# A minibinder on the helical face of an Artemisia annua DOG1 domain protein

The starting design was a 68-residue minibinder that laid its second and third helices against a DOG1 domain-containing protein from Artemisia annua. All structures and effects on binding described here were computed, and none was measured.

Target sequence (possibly one domain of the protein): MKTPMPFCEELTVVAGSPFVRDMMIVKFQREVDVLLLDEGELRKKAKEIRNRVAERDMLLGELEHLAVFDSASQSICELSKLQTQDLTEVASILVNVMKKQTRASELLGVIENLKKLPY

Starting binder: MRKLRRFLRRLERAIERVSRSGSADDRRDLAPELETFLEALKHNSSAGYPITRLIVRVFLRAASAVFD

The two are predicted to dock like this:
């Protein structure tokens, strides 16, 4: 797990007191709270796109049966392009979510270690 | 196209590891696989219909593993 600063030794020197340690914990917890809120909004957006992609995939499956008609072939091409665009966007959202989860996990680890500092 | 299918299989295996174990290491390793797949997908923006159907199926599993 990566921390934003050299861990126990410098944290002990910087904190110096239970009051400063508690202030550092509050600061890091606030960042965690923002990361979790941002993750929640990204999850909502990804769910909307996932639903759209799933519905479009069903439509593409039905249009395949009609592919002998020229109009169906053009529709298949256009819907496939929209699928690629949406999949690209959701993949970007998933990467962003996992980065926020990782950062939040790292900060929660730092908070736990601050709570363990001997005074 | 052959590279895209290879990256898709790598991504699918990473998703299966997350679904089975859920370990922090498996979740950490999923992000670079998604990044690799995303770059391959952008490079193949005109991917044809059959590969698009396969990508959707794998991706819905990936989203479920991460979000659900």
């Amino acid at each position: 797990m990566k921390t934003p600063m050299p861990f126990c030794e410098e944290l002990t020197v910087v904190a110096g007191s239970p009051f400063v340690r508690d202030m550092m914990i509050v600061k890091f917890q606030r960042e965690v709270d923002v990361l979790l809120l941002d993750e929640g909004e990204l999850r909502k957006k990804a769910k909307e796109i996932r639903n759209r992609v799933a519905e479009r995939d069903m439509l593409l499956g039905e249009l395949e049966h009609l592919a002998v008609f020229d109009s169906a072939s053009q529709s298949i091409c256009e819907l496939s392009k929209l699928q690629t665009q949406d999949l690209t966007e959701v993949a970007s959202i998933l990467v962003n979510v996992m980065k926020k989860q990782t950062r939040a996990s790292e900060l929660l680890g730092v908070i736990e270690n601050l709570k363990k500092l001997p005074y | 196209m052959r590279k895209l299918r290879r990256f898709l299989r790598r991504l699918e295996r990473a998703i299966e590891r997350v679904s089975r174990s859920g370990s922090a290491d498996d979740r950490r390793d999923l992000a670079p696989e998604l990044e690799t797949f995303l770059e391959a997908l952008k490079h193949n923006s005109s991917a044809g219909y059959p590969i698009t159907r396969l990508i959707v199926r794998v991706f819905l599993r990936a989203a479920s593993a991460v979000f659900d």

Binder helix 2 followed the target helix that runs from Thr84 to Lys99. Helix 3 bridged that helix and another, which carries target Arg43, Arg50, Asp57 and Glu64. Much of the interface was hydrophobic, with salt bridges from binder Glu35 to target Lys99 and from binder Arg53 and Arg57 to target Asp57.

Each mutant was made from the best design so far, called the current lead, and compared with it. Mutated residues always belong to the binder.

## Helix 2 and its neighbours on helix 3

The first mutant, Leu38Ala, shortened a side chain that rested on target Thr88, Ala91 and Ser92. It ranked about the same, and the starting design remained the lead. Alanine only grazed those residues, but binder Thr52, Arg53 and Val56 gained contacts while Phe59 and Val66 lost some, so small adjustments may have compensated.

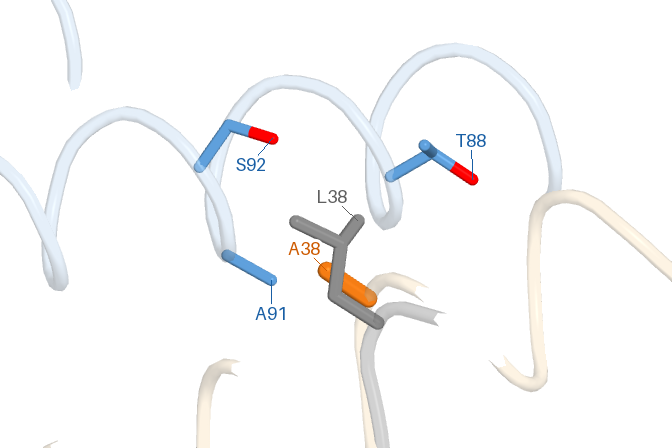
Leu38Ala beside target Thr88, Ala91 and Ser92, with the old side chain gray, the new one orange and target residues blue. Dashes in these pictures mark polar contacts in a single prediction; only those that persist from model to model count as bonds in the text.

Leu30Met replaced a leucine lying against target Met98. Computed binding was essentially unchanged, and the mutation was not kept. Methionine held the same contact, as suits a similarly sized nonpolar residue, and binder Arg28 reached target Thr102.

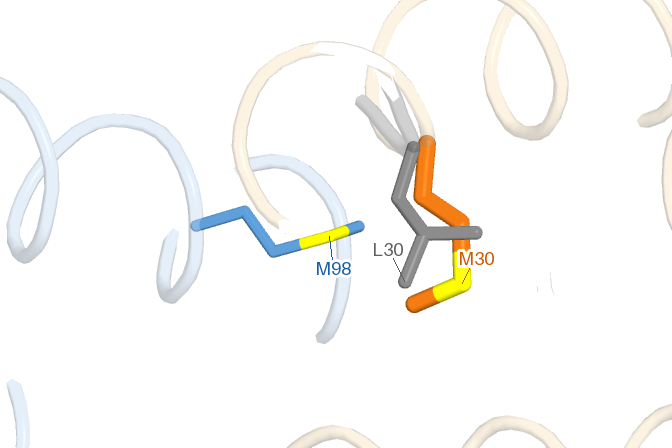
Leu30Met beside target Met98.

Leu34Met and Phe67Tyr came together. Leu34 had touched target Leu94 and Met98, while Phe67 lay against target Arg43, Ala46, Leu94 and Val97 and made a backbone hydrogen bond to Arg43. The pair ranked worse and was dropped. No reliable pose emerged, so neither methionine's flexibility nor tyrosine's hydroxyl could be singled out.

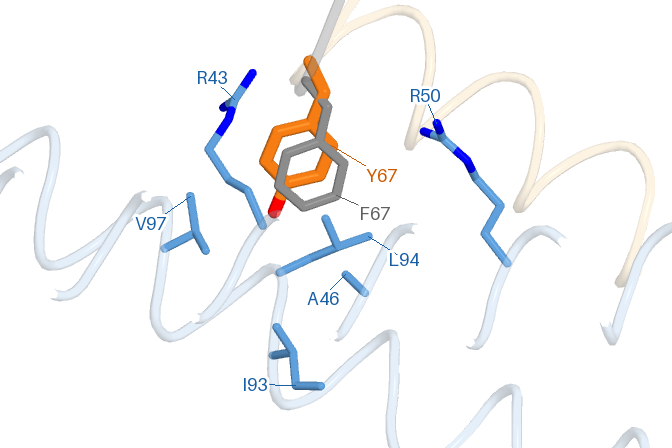
Phe67Tyr among target Arg43, Ala46, Leu94 and Val97.

The next mutant combined Ala31Pro, at a contact with target Met98, and Leu60Phe, where leucine only brushed target Arg50 and Ala54. It was predicted to boost binding and became the current lead. Proline stayed on Met98, phenylalanine spread across target Arg50, Val53 and Ala54, and binder Arg27 gained a hydrogen bond to target Gln101. The ring may have filled spare room, or proline may have stiffened the early part of helix 2; their contributions were not separated.

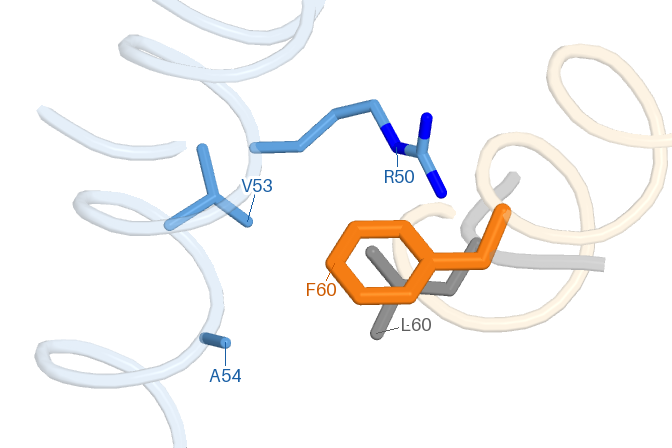
Leu60Phe beside target Arg50, Val53 and Ala54.

Leu41Val shortened a residue that sat on target Thr84 and Thr88. Computed binding fell sharply, so leucine stayed. The mutant had no dependable placement, but valine's shorter reach and weaker preference for helices were plausible causes.

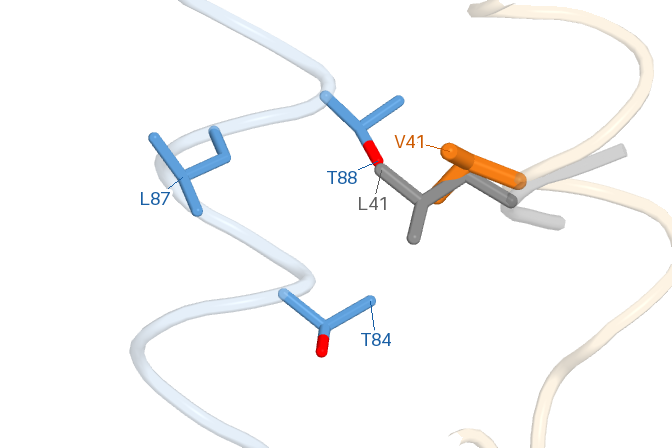
Leu41Val near target Thr84, Leu87 and Thr88.

Leu34Tyr was paired with Ala63Ser. In the lead, Leu34 contacted target Leu94 and Val95, and Ala63 contacted target Arg50. This mutant ranked far worse and was discarded, with its pose left uncertain. Tyrosine may have crowded the interface, or serine may have buried an unpaired hydroxyl.

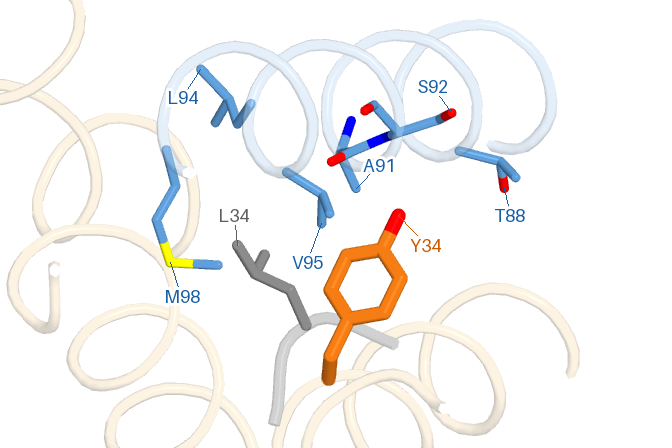
Leu34Tyr near target Ala91, Leu94, Val95 and Met98.

Arg27Asn changed the residue that leaned on target Met98 and hydrogen-bonded to target Gln101. It was predicted to destabilize the complex greatly, and arginine was retained. No trustworthy pose was found; asparagine was perhaps too short to supply both the packing and the hydrogen bond.

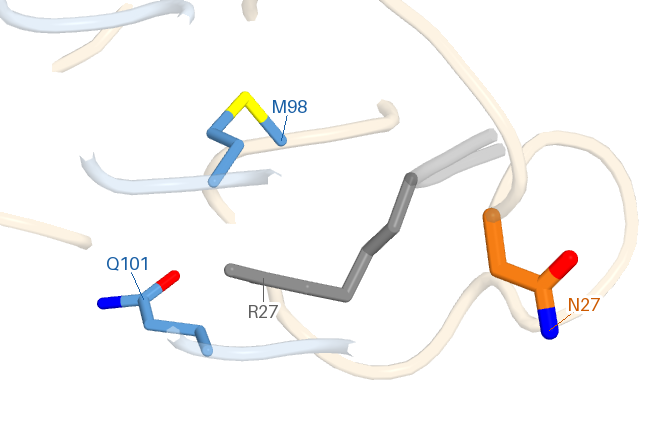
Arg27Asn, laid onto the earlier design's pose, near target Met98 and Gln101.

## The later turns of helix 3

Phe60Asp put a negative charge where the ring had covered target Arg50, Val53 and Ala54. Computed binding rose sharply, making this the current lead, with Pro31 carried along. Aspartate formed a salt bridge with target Arg50, and binder Phe37, Tyr49 and Arg53 picked up contacts. Pairing with the arginine's charge was apparently worth more than covering it with a nonpolar group.

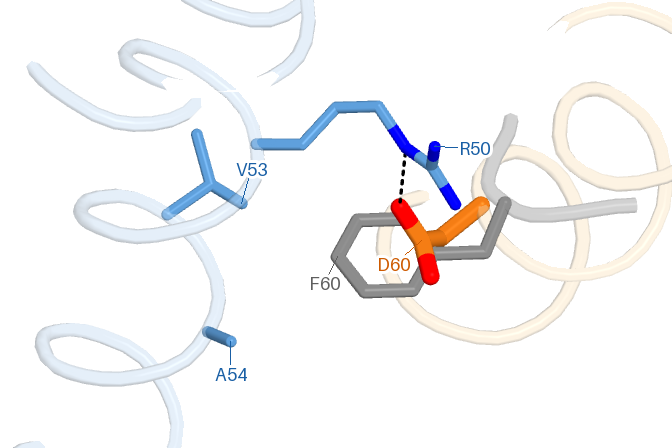
Phe60Asp beside target Arg50, Val53 and Ala54.

Phe59Trp enlarged a ring seated on target Val90, Ala91 and Leu94. The mutant ranked far worse and was set aside. Tryptophan reached those residues and target Leu87 too, but the binder shifted and its Arg53 lost a hydrogen bond to the backbone of target Asp57. The larger ring probably fitted only by displacing the helix.

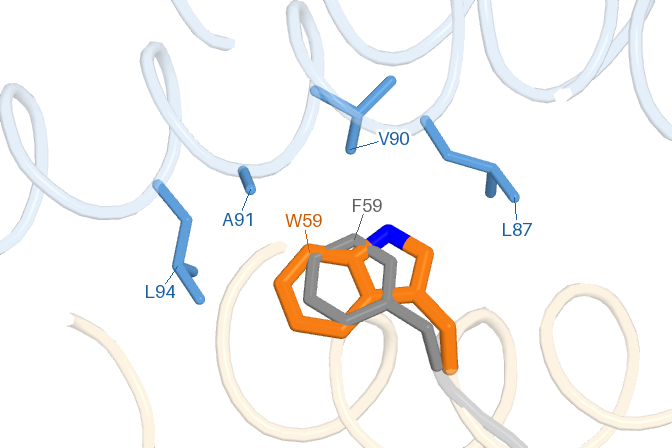
Phe59Trp against target Leu87, Val90, Ala91 and Leu94.

Val66Gln altered a residue that touched target Leu94 and made a backbone hydrogen bond to target Arg43. It was predicted to diminish binding severely, so valine stayed. The pose was unresolved, though a long polar amide would plausibly suit this hydrophobic patch poorly.

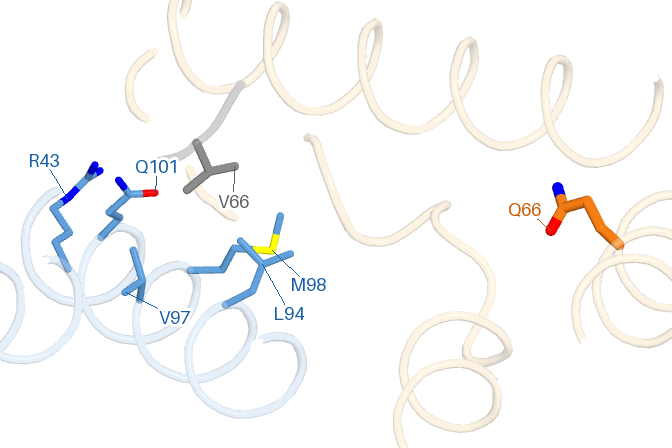
Val66Gln, laid onto the earlier design's pose, near target Arg43, Leu94, Val97 and Met98.

## The connecting loop and the start of helix 3

Ala47Val enlarged a loop residue that scarcely reached target Ser80 and Thr84. It ranked better and took over as the current lead. Valine packed against target Thr84 and made a backbone hydrogen bond to it, while binder Phe67 gained contact with target Val97. The extra bulk probably seated the loop, outweighing hydrogen bonds lost by binder Tyr49 and Arg53.

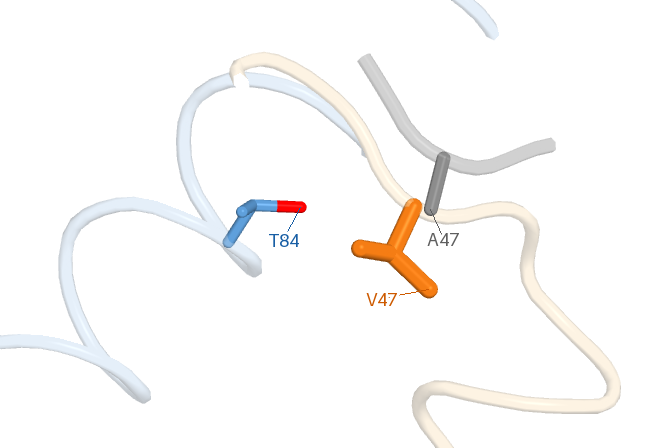
Ala47Val beside target Thr84.

Ser46Asp and Asp60Glu changed, respectively, a contact with target Lys81 and the salt bridge to target Arg50. Computed binding held roughly level, and neither was adopted. Glutamate preserved the bridge, but Asp46 found no stable partner despite the nearby lysine, and binder Val47 let go of target Thr84. Renewed contacts from binder Arg27 and Leu41 may have offset the losses.

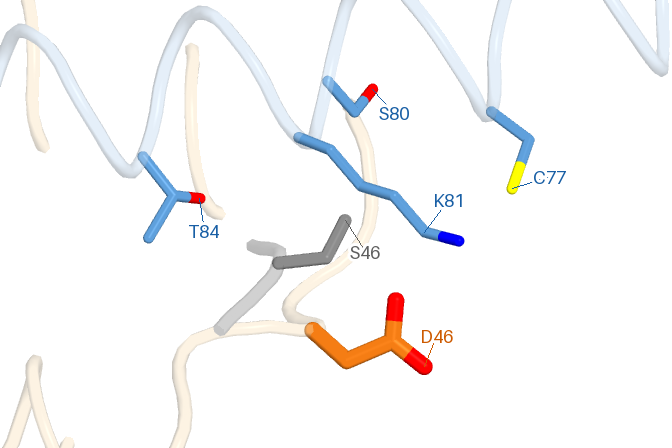
Ser46Asp near target Cys77, Ser80, Lys81 and Thr84.

Tyr49His shrank a ring lying across target Leu60, Gly61 and Glu64. It was predicted to destabilize the complex, and tyrosine was kept. Histidine no longer touched target Gly61, and binder Val47 lost its packing on target Thr84. The smaller, more polar ring probably supported this end of the interface less well.

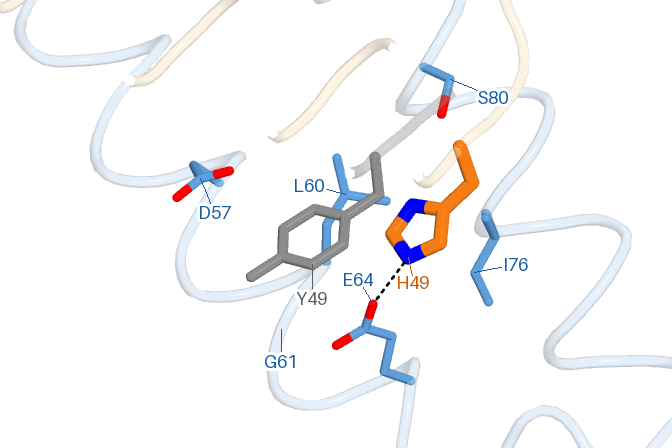
Tyr49His beside target Leu60, Gly61 and Glu64.

## Across the face from target Thr84 to Met98

Leu34Gln and Phe67His replaced residues that packed, respectively, on target Leu94 and Val95 and on target Arg43, Ala46, Leu94 and Val97. Computed binding dropped steeply and the lead stood. No pose could be trusted. Both mutations brought polarity near target Leu94, a likely cost, though either could have been responsible.

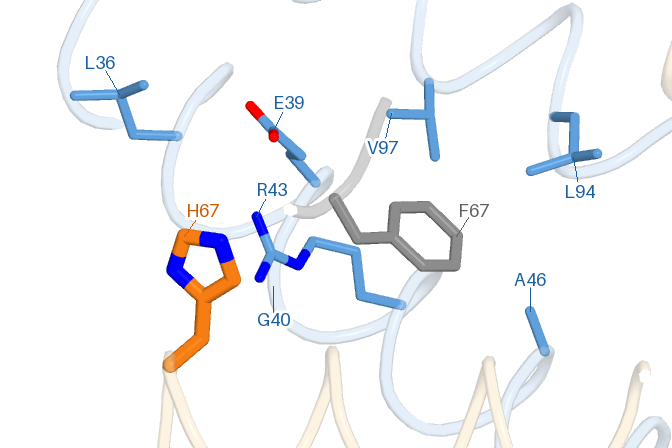
Phe67His, laid onto the earlier design's pose, near target Arg43, Ala46, Leu94 and Val97.

Ile55Arg exchanged a side chain resting on target Leu87. It ranked far worse and was not carried forward. The binder had no convincing placement, possibly because a leucine surface offers nothing to balance a buried charge.

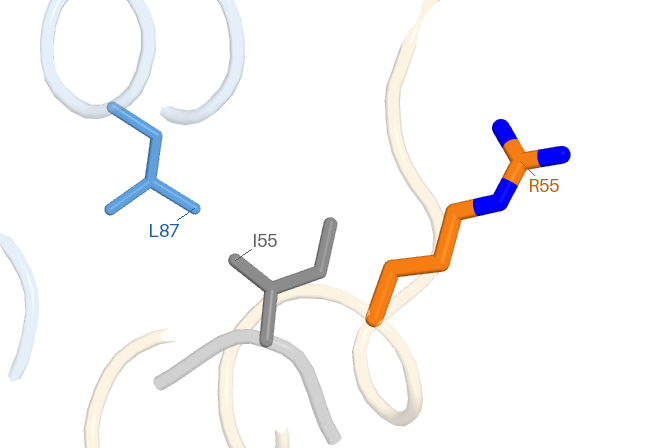
Ile55Arg beside target Leu87.

Leu30Glu revisited the contact with target Met98. It was predicted to diminish binding greatly, so leucine remained. Glutamate made no lasting target contact, and the distant binder loop lost its hold on target Lys81 and Thr84. Since methionine had been tolerated, the position seemed to need nonpolar character more than an exact shape.

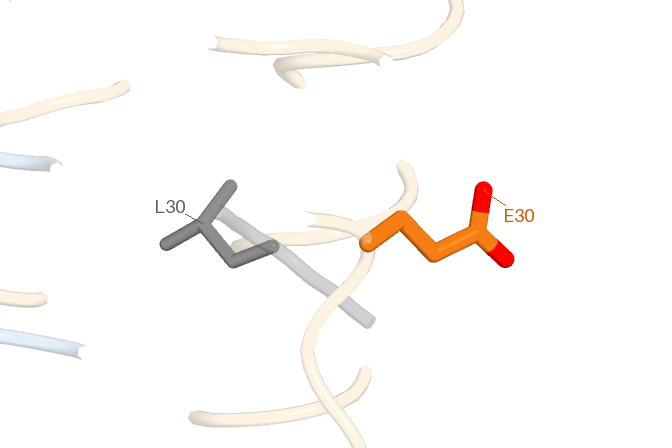
Leu30Glu, with the old binder laid onto the new pose and no target residue close enough to be drawn.

Val56Glu changed another neighbour of target Leu87. Computed binding went far down, and valine was retained. With no reliable pose to inspect, burial of the carboxylate and repulsion from nearby target Asp57 were only plausible explanations.

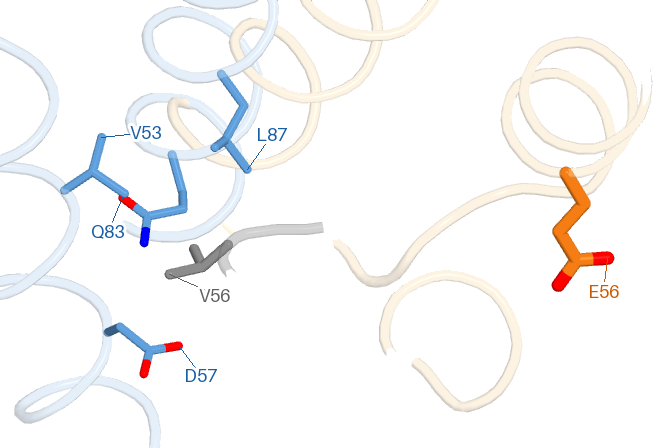
Val56Glu, laid onto the earlier design's pose, near target Val53, Asp57, Gln83 and Leu87.

Phe59Leu reduced a side chain that now lay on target Leu87, Val90 and Ala91. It was predicted to stabilize the complex and became the current lead. Leucine kept those contacts, and binder Ala63 gained one with target Leu94. Together with the tryptophan result, this suggested a tight site where less bulk let the helix settle.

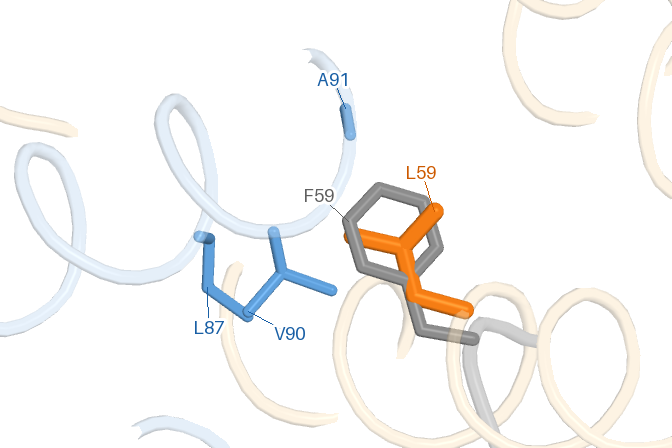
Phe59Leu against target Leu87, Val90 and Ala91.

Val47Leu lengthened the loop residue that packed on and hydrogen-bonded to target Thr84. It ranked about the same, so valine stayed. Leucine kept both interactions, although binder Arg53 lost its salt bridge to target Asp57. Valine apparently already supplied enough bulk.

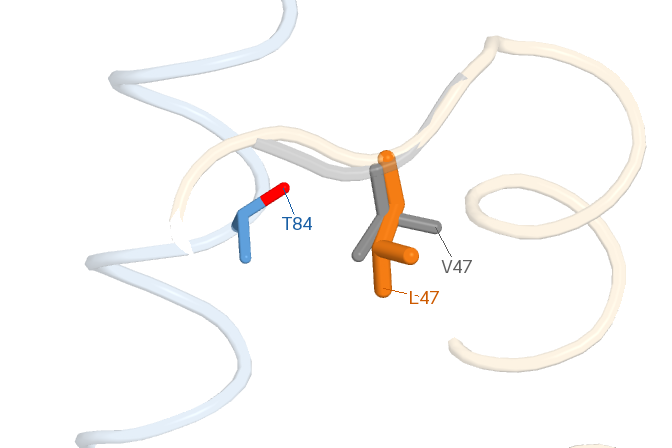
Val47Leu beside target Thr84.

## The assembled interface

The best design overall carried Ala31Pro, Ala47Val, Phe59Leu and Leu60Asp. It ranked far better than the start, and its interface was predicted with confidence.

Final binder: MRKLRRFLRRLERAIERVSRSGSADDRRDLPPELETFLEALKHNSSVGYPITRLIVRVLDRAASAVFD

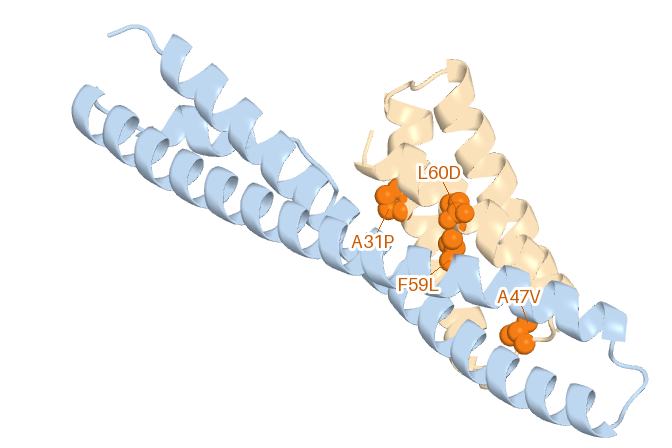
The final complex, with the target pale blue, the binder pale orange and side chains that differ from the start as orange spheres.

## What this target wants from a binder

The predictions favored nonpolar side chains along target Leu87, Val90, Ala91, Leu94 and Met98. Binder Leu30, Leu41, Ile55, Val56, Leu59 and Val66 carried much of this packing. Leu34 and Phe67 also lay on that surface, but were changed only in double mutants. Fit seemed to matter more than size: position 59 preferred leucine to aromatic rings, while position 38 tolerated alanine.

Around that core, the predictions favored an acidic residue at binder position 60 facing target Arg50, valine or leucine at 47 against target Thr84, and tyrosine over histidine at 49. Arginine was preferred to asparagine at 27, although it made no steady target contact in the final model. Salt bridges from binder Glu35 to target Lys99 and from binder Arg53 to target Asp57 persisted but were never tested directly.

The predictions argued against the charges tried at binder positions 30, 55 and 56, a polar amide at 66, valine at 41 and tryptophan at 59. A new charge was clearly favored only where it paired with an opposite charge on the target.